The target is dihydrofolate reductase from Verrucomicrobiota, the enzyme that reduces dihydrofolate to tetrahydrofolate.

Target sequence: MPRLIAIVAMSSNRVIGRDGTLPWHFPEDLKFFKRTTIGHPILMGRTTFESIGRPLPGRQNVVLSRTMEPREGITVIRDVSELAQVCPDAETVFVIGGAQVYAELLPKCGGLYLTWIEQAYEGDTFLPAFEHLFELKEVLEKTEALEFRYYEKK

The site combines nonpolar target residues (L22, F26, P27, L30, F33, I52, L56) with basic ones (K31, K34, R54, R59), spread over helices and loops. The binder is a helical minibinder of 66 residues.

Starting sequence: EKMSLDEYLELLVEEFYEKYGVKLSEEEKEKFREYAKEVFGDELLDEDDKGLIVMAFNMYFRRKAR

Computed backbone of the complex, before any changes:
């Protein structure tokens, strides 16, 4: 069973989305996502896959969905327990959203990369409480607008 | 099959119009170009870069997608 690590950007008022997308566009956050996830499988819900529009190259794209049909370029699983089977060589799988997938899988994650955005945003999608599951291990980088944090499971 | 950021953005704009019937304004295209250029720079794009640009583009313009 590979280690699950969540990766997410969150505003100071816990927003992670609005109308199926992000209310912000921070180049440094996209760079961080790229360098952190490259070469590792990514795990997402159907809605997040539809938002990104096509499979991301350079990593296995796994979609957790009870109803989605198999398609070229992605691996569809019905339950997270299938990961060991479909990702047999992976040490780490990154959970990239959305909110329902975070709610289900954060309790099973060994770590969390959190991009803290030092501003409130209007949004309709929020990160579930995680502070009871994780402790802050390291602040990796801080910019004028963002703080890149790594949390470990307690 | 590397490609410049400007070349790839033209393809994405054309695909967006074909898929949604939406013609992005020059201002909208330039704002996204500035955002993407900060991430990817002036170097030719590899396949991973192209995938990330598609993700960023689709999320940036999601409200205009029908």
């Amino acid at each position: 069973m590979p280690r699950l690590i969540a990766i997410v950007a969150m505003s100071s008022n816990r927003v992670i989305g609005r109308d199926g997308t992000l209310p912000w566009h921070f180049p440094e956050d996209l760079k961080f996502f790229k360098r952190t996830t490259i070469g590792h499988p990514i795990l997402m819900g159907r809605t997040t896959f539809e938002s990104i529009g096509r499979p991301l190259p350079g990593r296995q794209n796994v979609v957790l969905s009870r109803t989605m049909e198999p398609r070229e370029g992605i691996t569809v699983i019905r339950d997270v327990s299938e990961l060991a089977q479909v990702c047999p060589d992976a040490e780490t799988v990154f959970v990239i959203g959305g909110a329902q997938v975070y709610a289900e899988l954060l309790p099973k994650c060994g770590g969390l990369y959190l991009t803290w955005i030092e501003q409130a945003y209007e949004g309709d999608t929020f990160l579930p409480a995680f502070e009871h599951l994780f402790e802050l291990k390291e602040v990796l980088e801080k910019t004028e607008a963002l703080e890149f944090r790594y949390y470990e499971k307690k | 099959e590397k490609m410049s950021l400007d070349e790839y953005l033209e393809l994405l704009v054309e695909e967006f119009y074909e898929k949604y019937g939406v013609k992005l304004s020059e201002e909208e295209k330039e704002k996204f170009r500035e955002y993407a250029k900060e991430v990817f720079g002036d170097e030719l794009l590899d396949e991973d870069d192209k995938g990330l640009i598609v993700m960023a583009f689709n999320m940036y313009f999601r409200r205009k997608a029908r």

What is described here as an effect on binding is a computational prediction, as is every structure; nothing is measured. Each candidate makes its swaps in the parent sequence, meaning the best binder so far, and is compared with it.

For the Y35T+E38R+N58Q variant, the predicted affinity declines sharply. In the parent sequence, Y35 lies against target H25, F26 and P27, E38 meets target P27 and K31, and N58 hydrogen-bonds to the backbone of target I52. The candidate has no reliable bound structure. Losing the broad aromatic ring is a plausible cause, but the swaps cannot be separated.

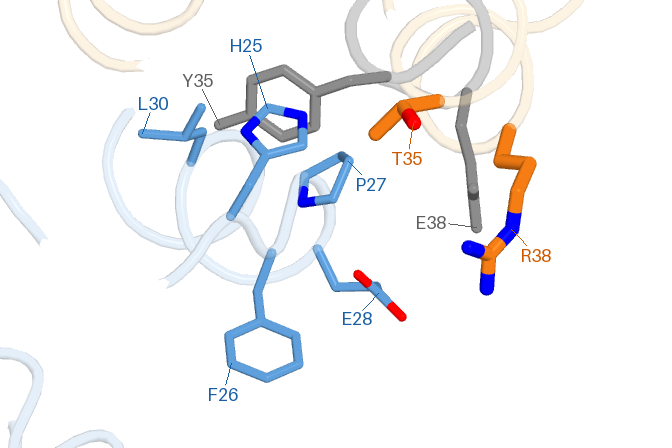
Y35T and E38R near target H25, F26, P27 and E28, with old side chains gray, new ones orange and target residues blue. Here and below, any dashes link polar atoms that lie close in one sampled model; a bond that most other predictions lack is treated as absent in the text.

The E47D+V54L variant is predicted to leave this binder less able to bind the target. Binder position 47 only grazes target P57 with either acid. The larger leucine keeps valine's contact with target R54 and adds target L56, while binder M59 loses a backbone hydrogen bond to target T21. An added contact need not mean a better fit.

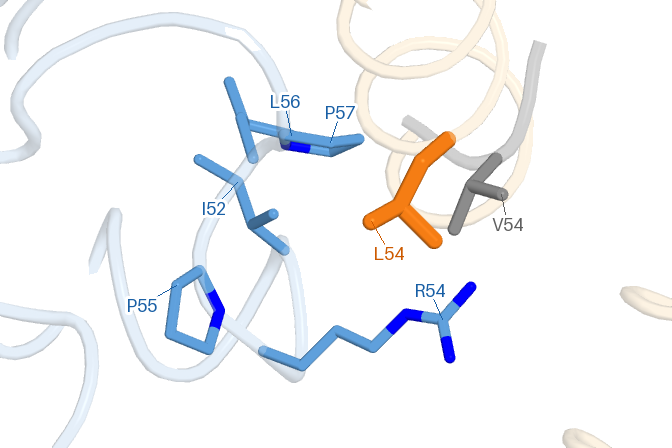
V54L beside target R54, L56 and P57.

The computed summary for Y60W+R62H is a neutral change. Tryptophan rests on target H25 as tyrosine does. Histidine stays against target G20 and T21 but gives up arginine's hydrogen bond to the G20 backbone and its contact with target S51, which suggests these are dispensable. The parent sequence stays.

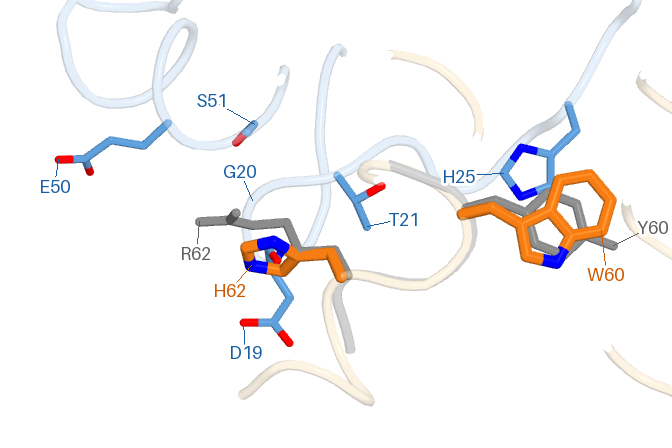
R62H and Y60W with target G20, T21, H25 and S51.

With E38Q+V39E+D49E, the binder is expected to bind the target far less avidly. No dependable complex emerges. In the parent sequence, V39 sits against target P27 and L30, and D49 forms a salt bridge with target K34. Putting a carboxylate on valine's nonpolar patch is probably costly, though the other swaps may contribute.

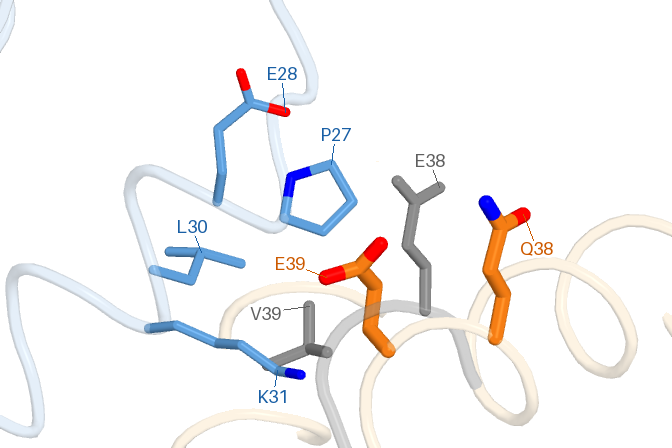
V39E and E38Q near target P27, E28, L30 and K31.

For V39A+A56L, the modelled affinity falls steeply, and the binder again cannot be placed with confidence. Both positions face target L30, which binder V39 contacts and A56 only brushes. Alanine may leave a gap where valine sits, or leucine may crowd a space suited to a methyl group.

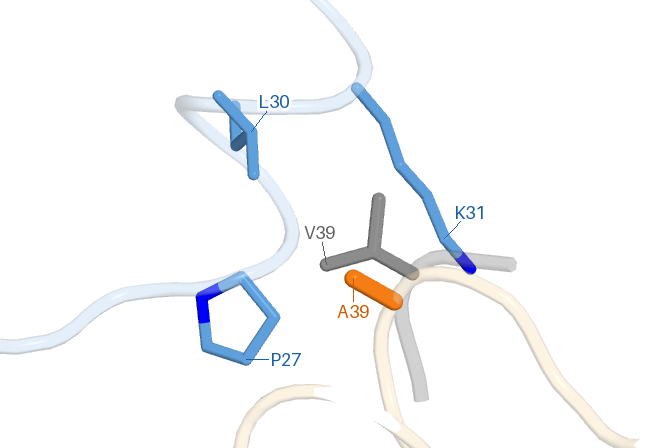
V39A beside target P27, L30 and K31.

The D48E+Y60R variant is predicted to leave the binder much better able to bind, and it becomes the parent sequence. Glutamate keeps aspartate's salt bridge to target R59 and contact with target I38, and now also lies along target K34 and R59. Its extra methylene plausibly gives it better reach. Binder R60 retains the contact with target H25, while the backbone hydrogen bond of binder M59 moves from target T21 to L22. Neither swap can be credited alone.

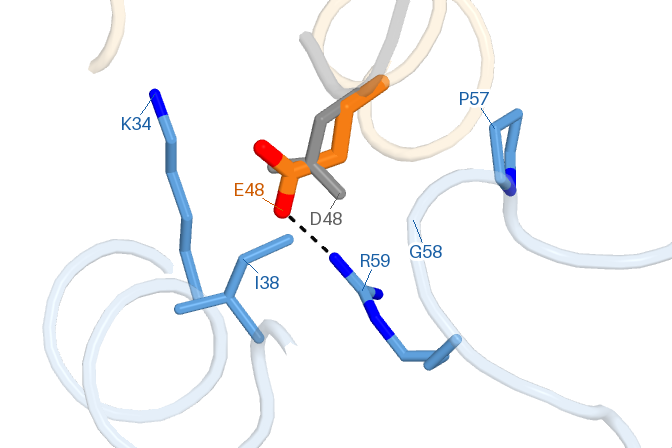
D48E among target K34, I38 and R59.

In summary, R60L+R62A+R66H is a large predicted setback. Leucine still meets target H25, and binder position 66 remains at the fringe of target D19. The clearest loss is at binder R62, which in this parent touches target S51 and hydrogen-bonds to the backbone of target E50; alanine only skims target T21. Removing three arginines also makes the binder more negative, so the cause is uncertain.

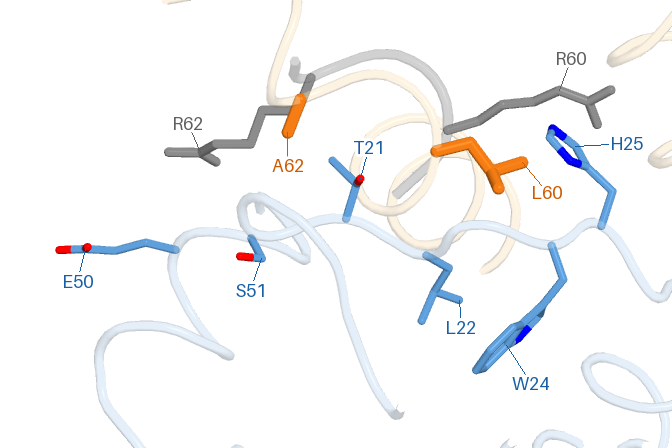
R60L and R62A with target T21, H25, E50 and S51.

With M59F+R62L, the binder is expected to bind more avidly, and both swaps are carried forward. Like methionine, phenylalanine contacts target L22 and S51 and keeps the backbone-to-backbone hydrogen bond with L22. Its rigid ring may fill that space better. Leucine gives up the bond to target E50 and only brushes target T21 and S51, while binder N58 gains a hydrogen bond to the S51 backbone. Arginine is evidently not required at binder position 62.

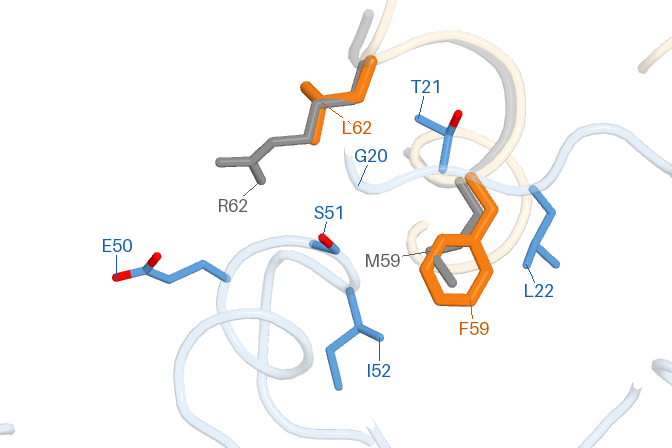
M59F and R62L near target T21, L22, E50 and S51.

For E18K+I53M+R63H, the predicted affinity improves, making this the parent sequence. Binder positions 18 and 53 have no lasting target contact before or after. Histidine keeps the contact with target D19 while removing an arginine from beside target R18, which may relieve repulsion between positive charges. Binder E47 also gains a salt bridge to target R54, so indirect effects may share the credit.

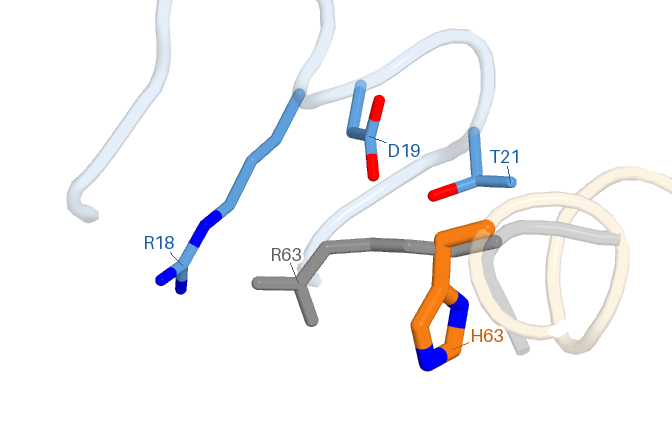
R63H beside target R18, D19 and T21.

The Y35L+E38K+L62R variant is predicted to leave the binder far less able to bind. It yields no trustworthy bound arrangement. Arginine at 62 is present in earlier parents, so suspicion falls more on the other swaps. These remove the ring spanning target H25, F26, P27 and L30 and put a positive charge near target K31.

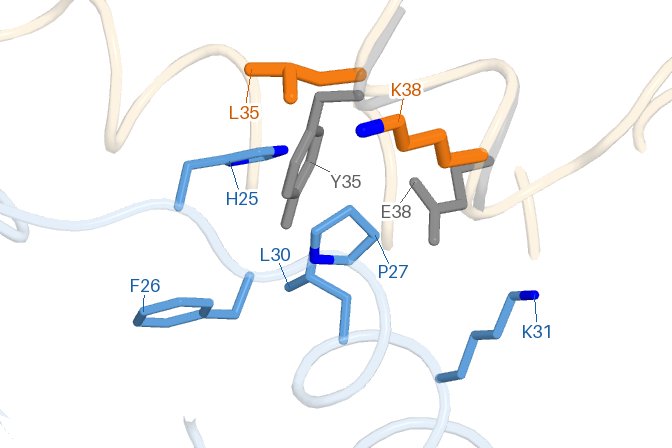
Y35L and E38K with target H25, F26, P27, L30 and K31.

The computed verdict on E38M+M55W is a large setback. Methionine at 38 keeps the contact with target P27 and removes a like charge beside target E28, but loses the backbone hydrogen bond with target K31. Tryptophan meets the same target residues as binder M55, namely F33, I52 and L56. Its bulk may displace the helix, since binder F59 loses its bond to target L22 and binder E47 its bridge to target R54.

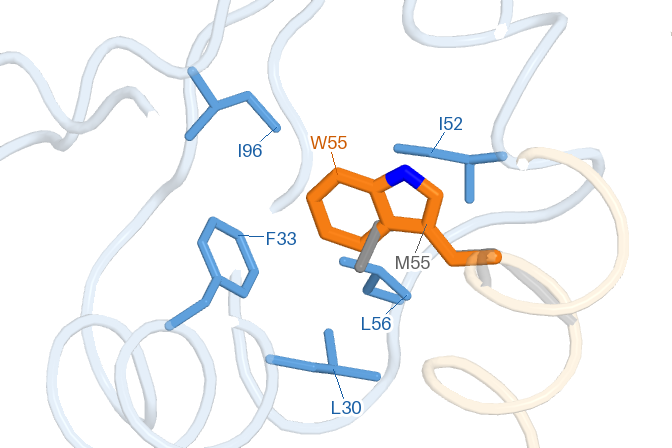
M55W among target L30, F33, I52 and L56.

With L52P+R60Q+H63Y, the binder is expected to bind much less avidly, and its position on the target is unresolved. In the parent sequence, L52 nestles against target F33, K34 and L56, while R60 and H63 meet target H25 and D19 respectively. Proline lacks the amide hydrogen needed within a helix, so it may distort the binder's third helix as well as remove leucine's packing.

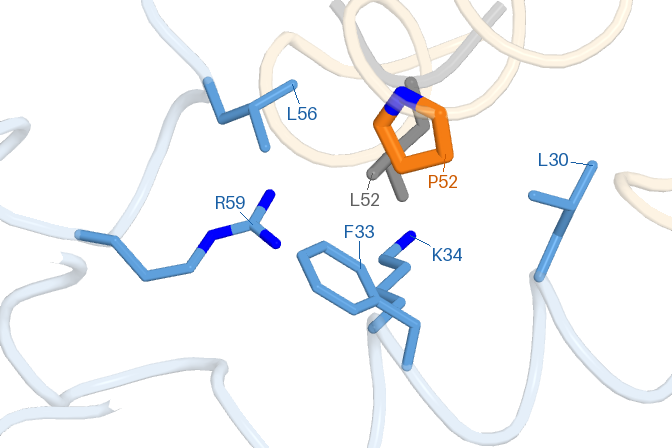
L52P beside target F33, K34 and L56.

For E47V+F59T, the modelled affinity drops greatly. Valine trades the salt bridge with target R54 for contact with target P57. Threonine keeps the backbone bond and contact with target L22 but falls short of target S51 and I52, both of which the parent's ring reaches. Binder N58 also loses its bond to target S51. Lost charge pairing and lost bulk could both matter.

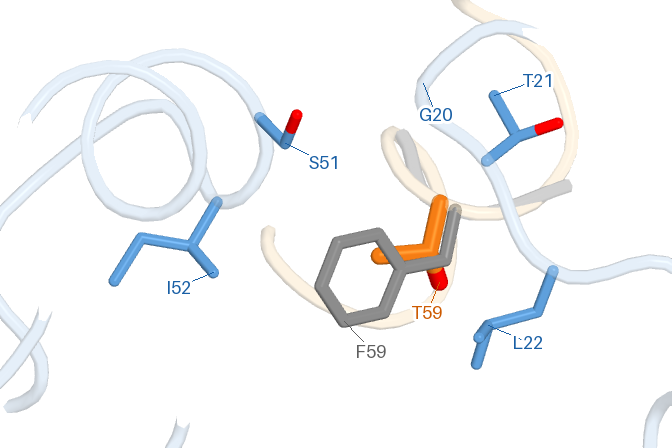
F59T near target L22, S51 and I52.

The Y35P+E48W variant is predicted to leave the binder much less able to bind. Of tyrosine's partners, proline retains only target P27, and it may strain the second helix. Tryptophan spreads over target T37, I38, G39, G58 and R59 and makes backbone hydrogen bonds, but forfeits the salt bridge to R59. The wider footprint does not rescue this candidate.

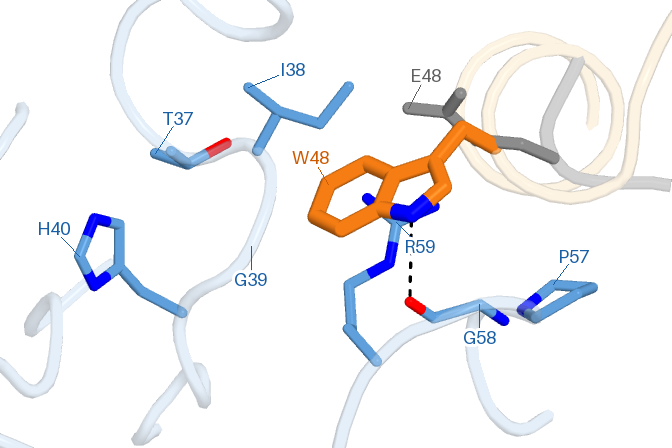
E48W with target T37, I38, G39, G58 and R59.

Y35L+V54L+R66I amounts to a predicted setback. Leucine at 35 keeps target H25 and P27 but misses F26 and L30, again suggesting that the ring's breadth is useful. Leucine at 54 touches target G53 as well as R54. Isoleucine loses the salt bridge that binder R66 makes with target D19 in this parent and finds no stable partner.

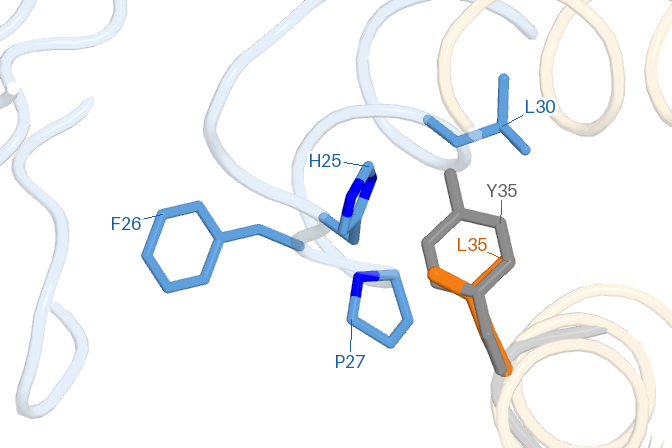
Y35L beside target H25, F26, P27 and L30.

With E48P+A56Q, the binder is expected to bind far less avidly, and no convincing complex is obtained. Proline removes the acid paired with target R59 and may disturb the third helix. Glutamine puts a larger, polar group where alanine just reaches the nonpolar target L30. Either could be responsible.

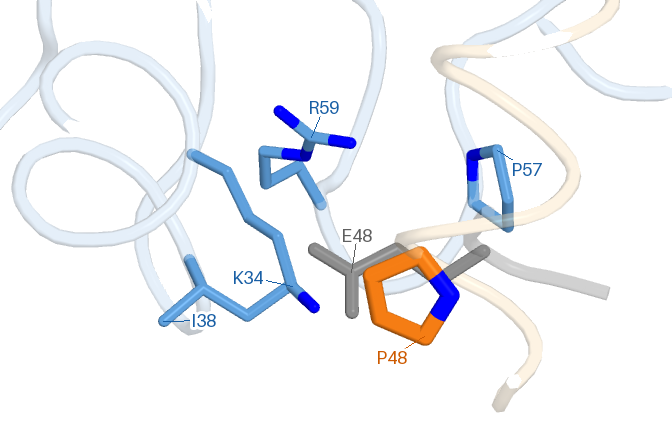
E48P near target K34, I38 and R59.

For D49E+G51E, the predicted affinity declines sharply. Glutamate at 49 loses aspartate's salt bridge to target K34, which pairs with binder E48 instead. Where glycine only skirts target R54, L56 and P57, glutamate at 51 contacts P57 and bridges to R54, while binder E47 loses its own bridge to that arginine. The salt bridges are mostly exchanged, so the contacts do not readily explain so large a decline.

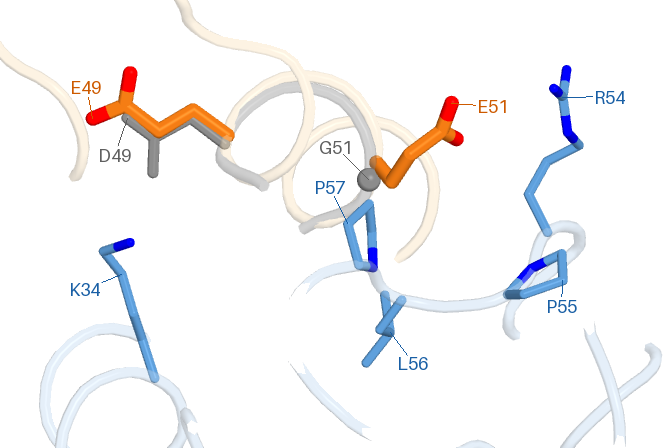
G51E and D49E with target K34, R54 and P57.

The best design overall carries E18K+D48E+I53M+M59F+Y60R+R62L+R63H. It is predicted to bind far better than the starting sequence, with a confidently modelled interface.

Final sequence: EKMSLDEYLELLVEEFYKKYGVKLSEEEKEKFREYAKEVFGDELLDEEDKGLMVMAFNFRFLHKAR

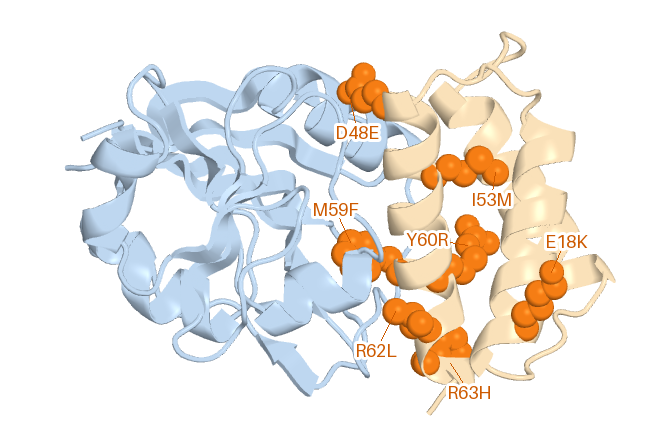
The whole final complex, with the target pale blue, the binder pale orange and side chains that differ from the start as orange spheres.

Against this target, the predictions favor a nonpolar center flanked by well-placed acids, although every candidate combines swaps and preferences at single positions remain inferences. On the binder's second helix, they favor aromatic Y35 across target H25, F26, P27 and L30, with nonpolar V39 beside it and E38 near target K31. On the third helix, binder L52 and M55 cover target F33 and L56, and a large nonpolar residue, preferably F59, lies between target L22, S51 and I52. Binder N58 adds a hydrogen bond to the target backbone.

Around this center, the favored design pairs binder E47, E48 and D49 with target R54, R59 and K34 respectively. Length seems to matter as well as charge, with glutamate preferred at 48 and aspartate at 49. Binder R60 rests on target H25, and binder H63 and R66 meet target D19, with histidine avoiding a like charge beside target R18. Binder position 62 accepts several side chains.

The predictions argue against shrinking binder positions 35 and 59, shrinking or charging 39, enlarging 51, 54, 55 or 56, removing the interface acids, and placing proline in the helices that face the target.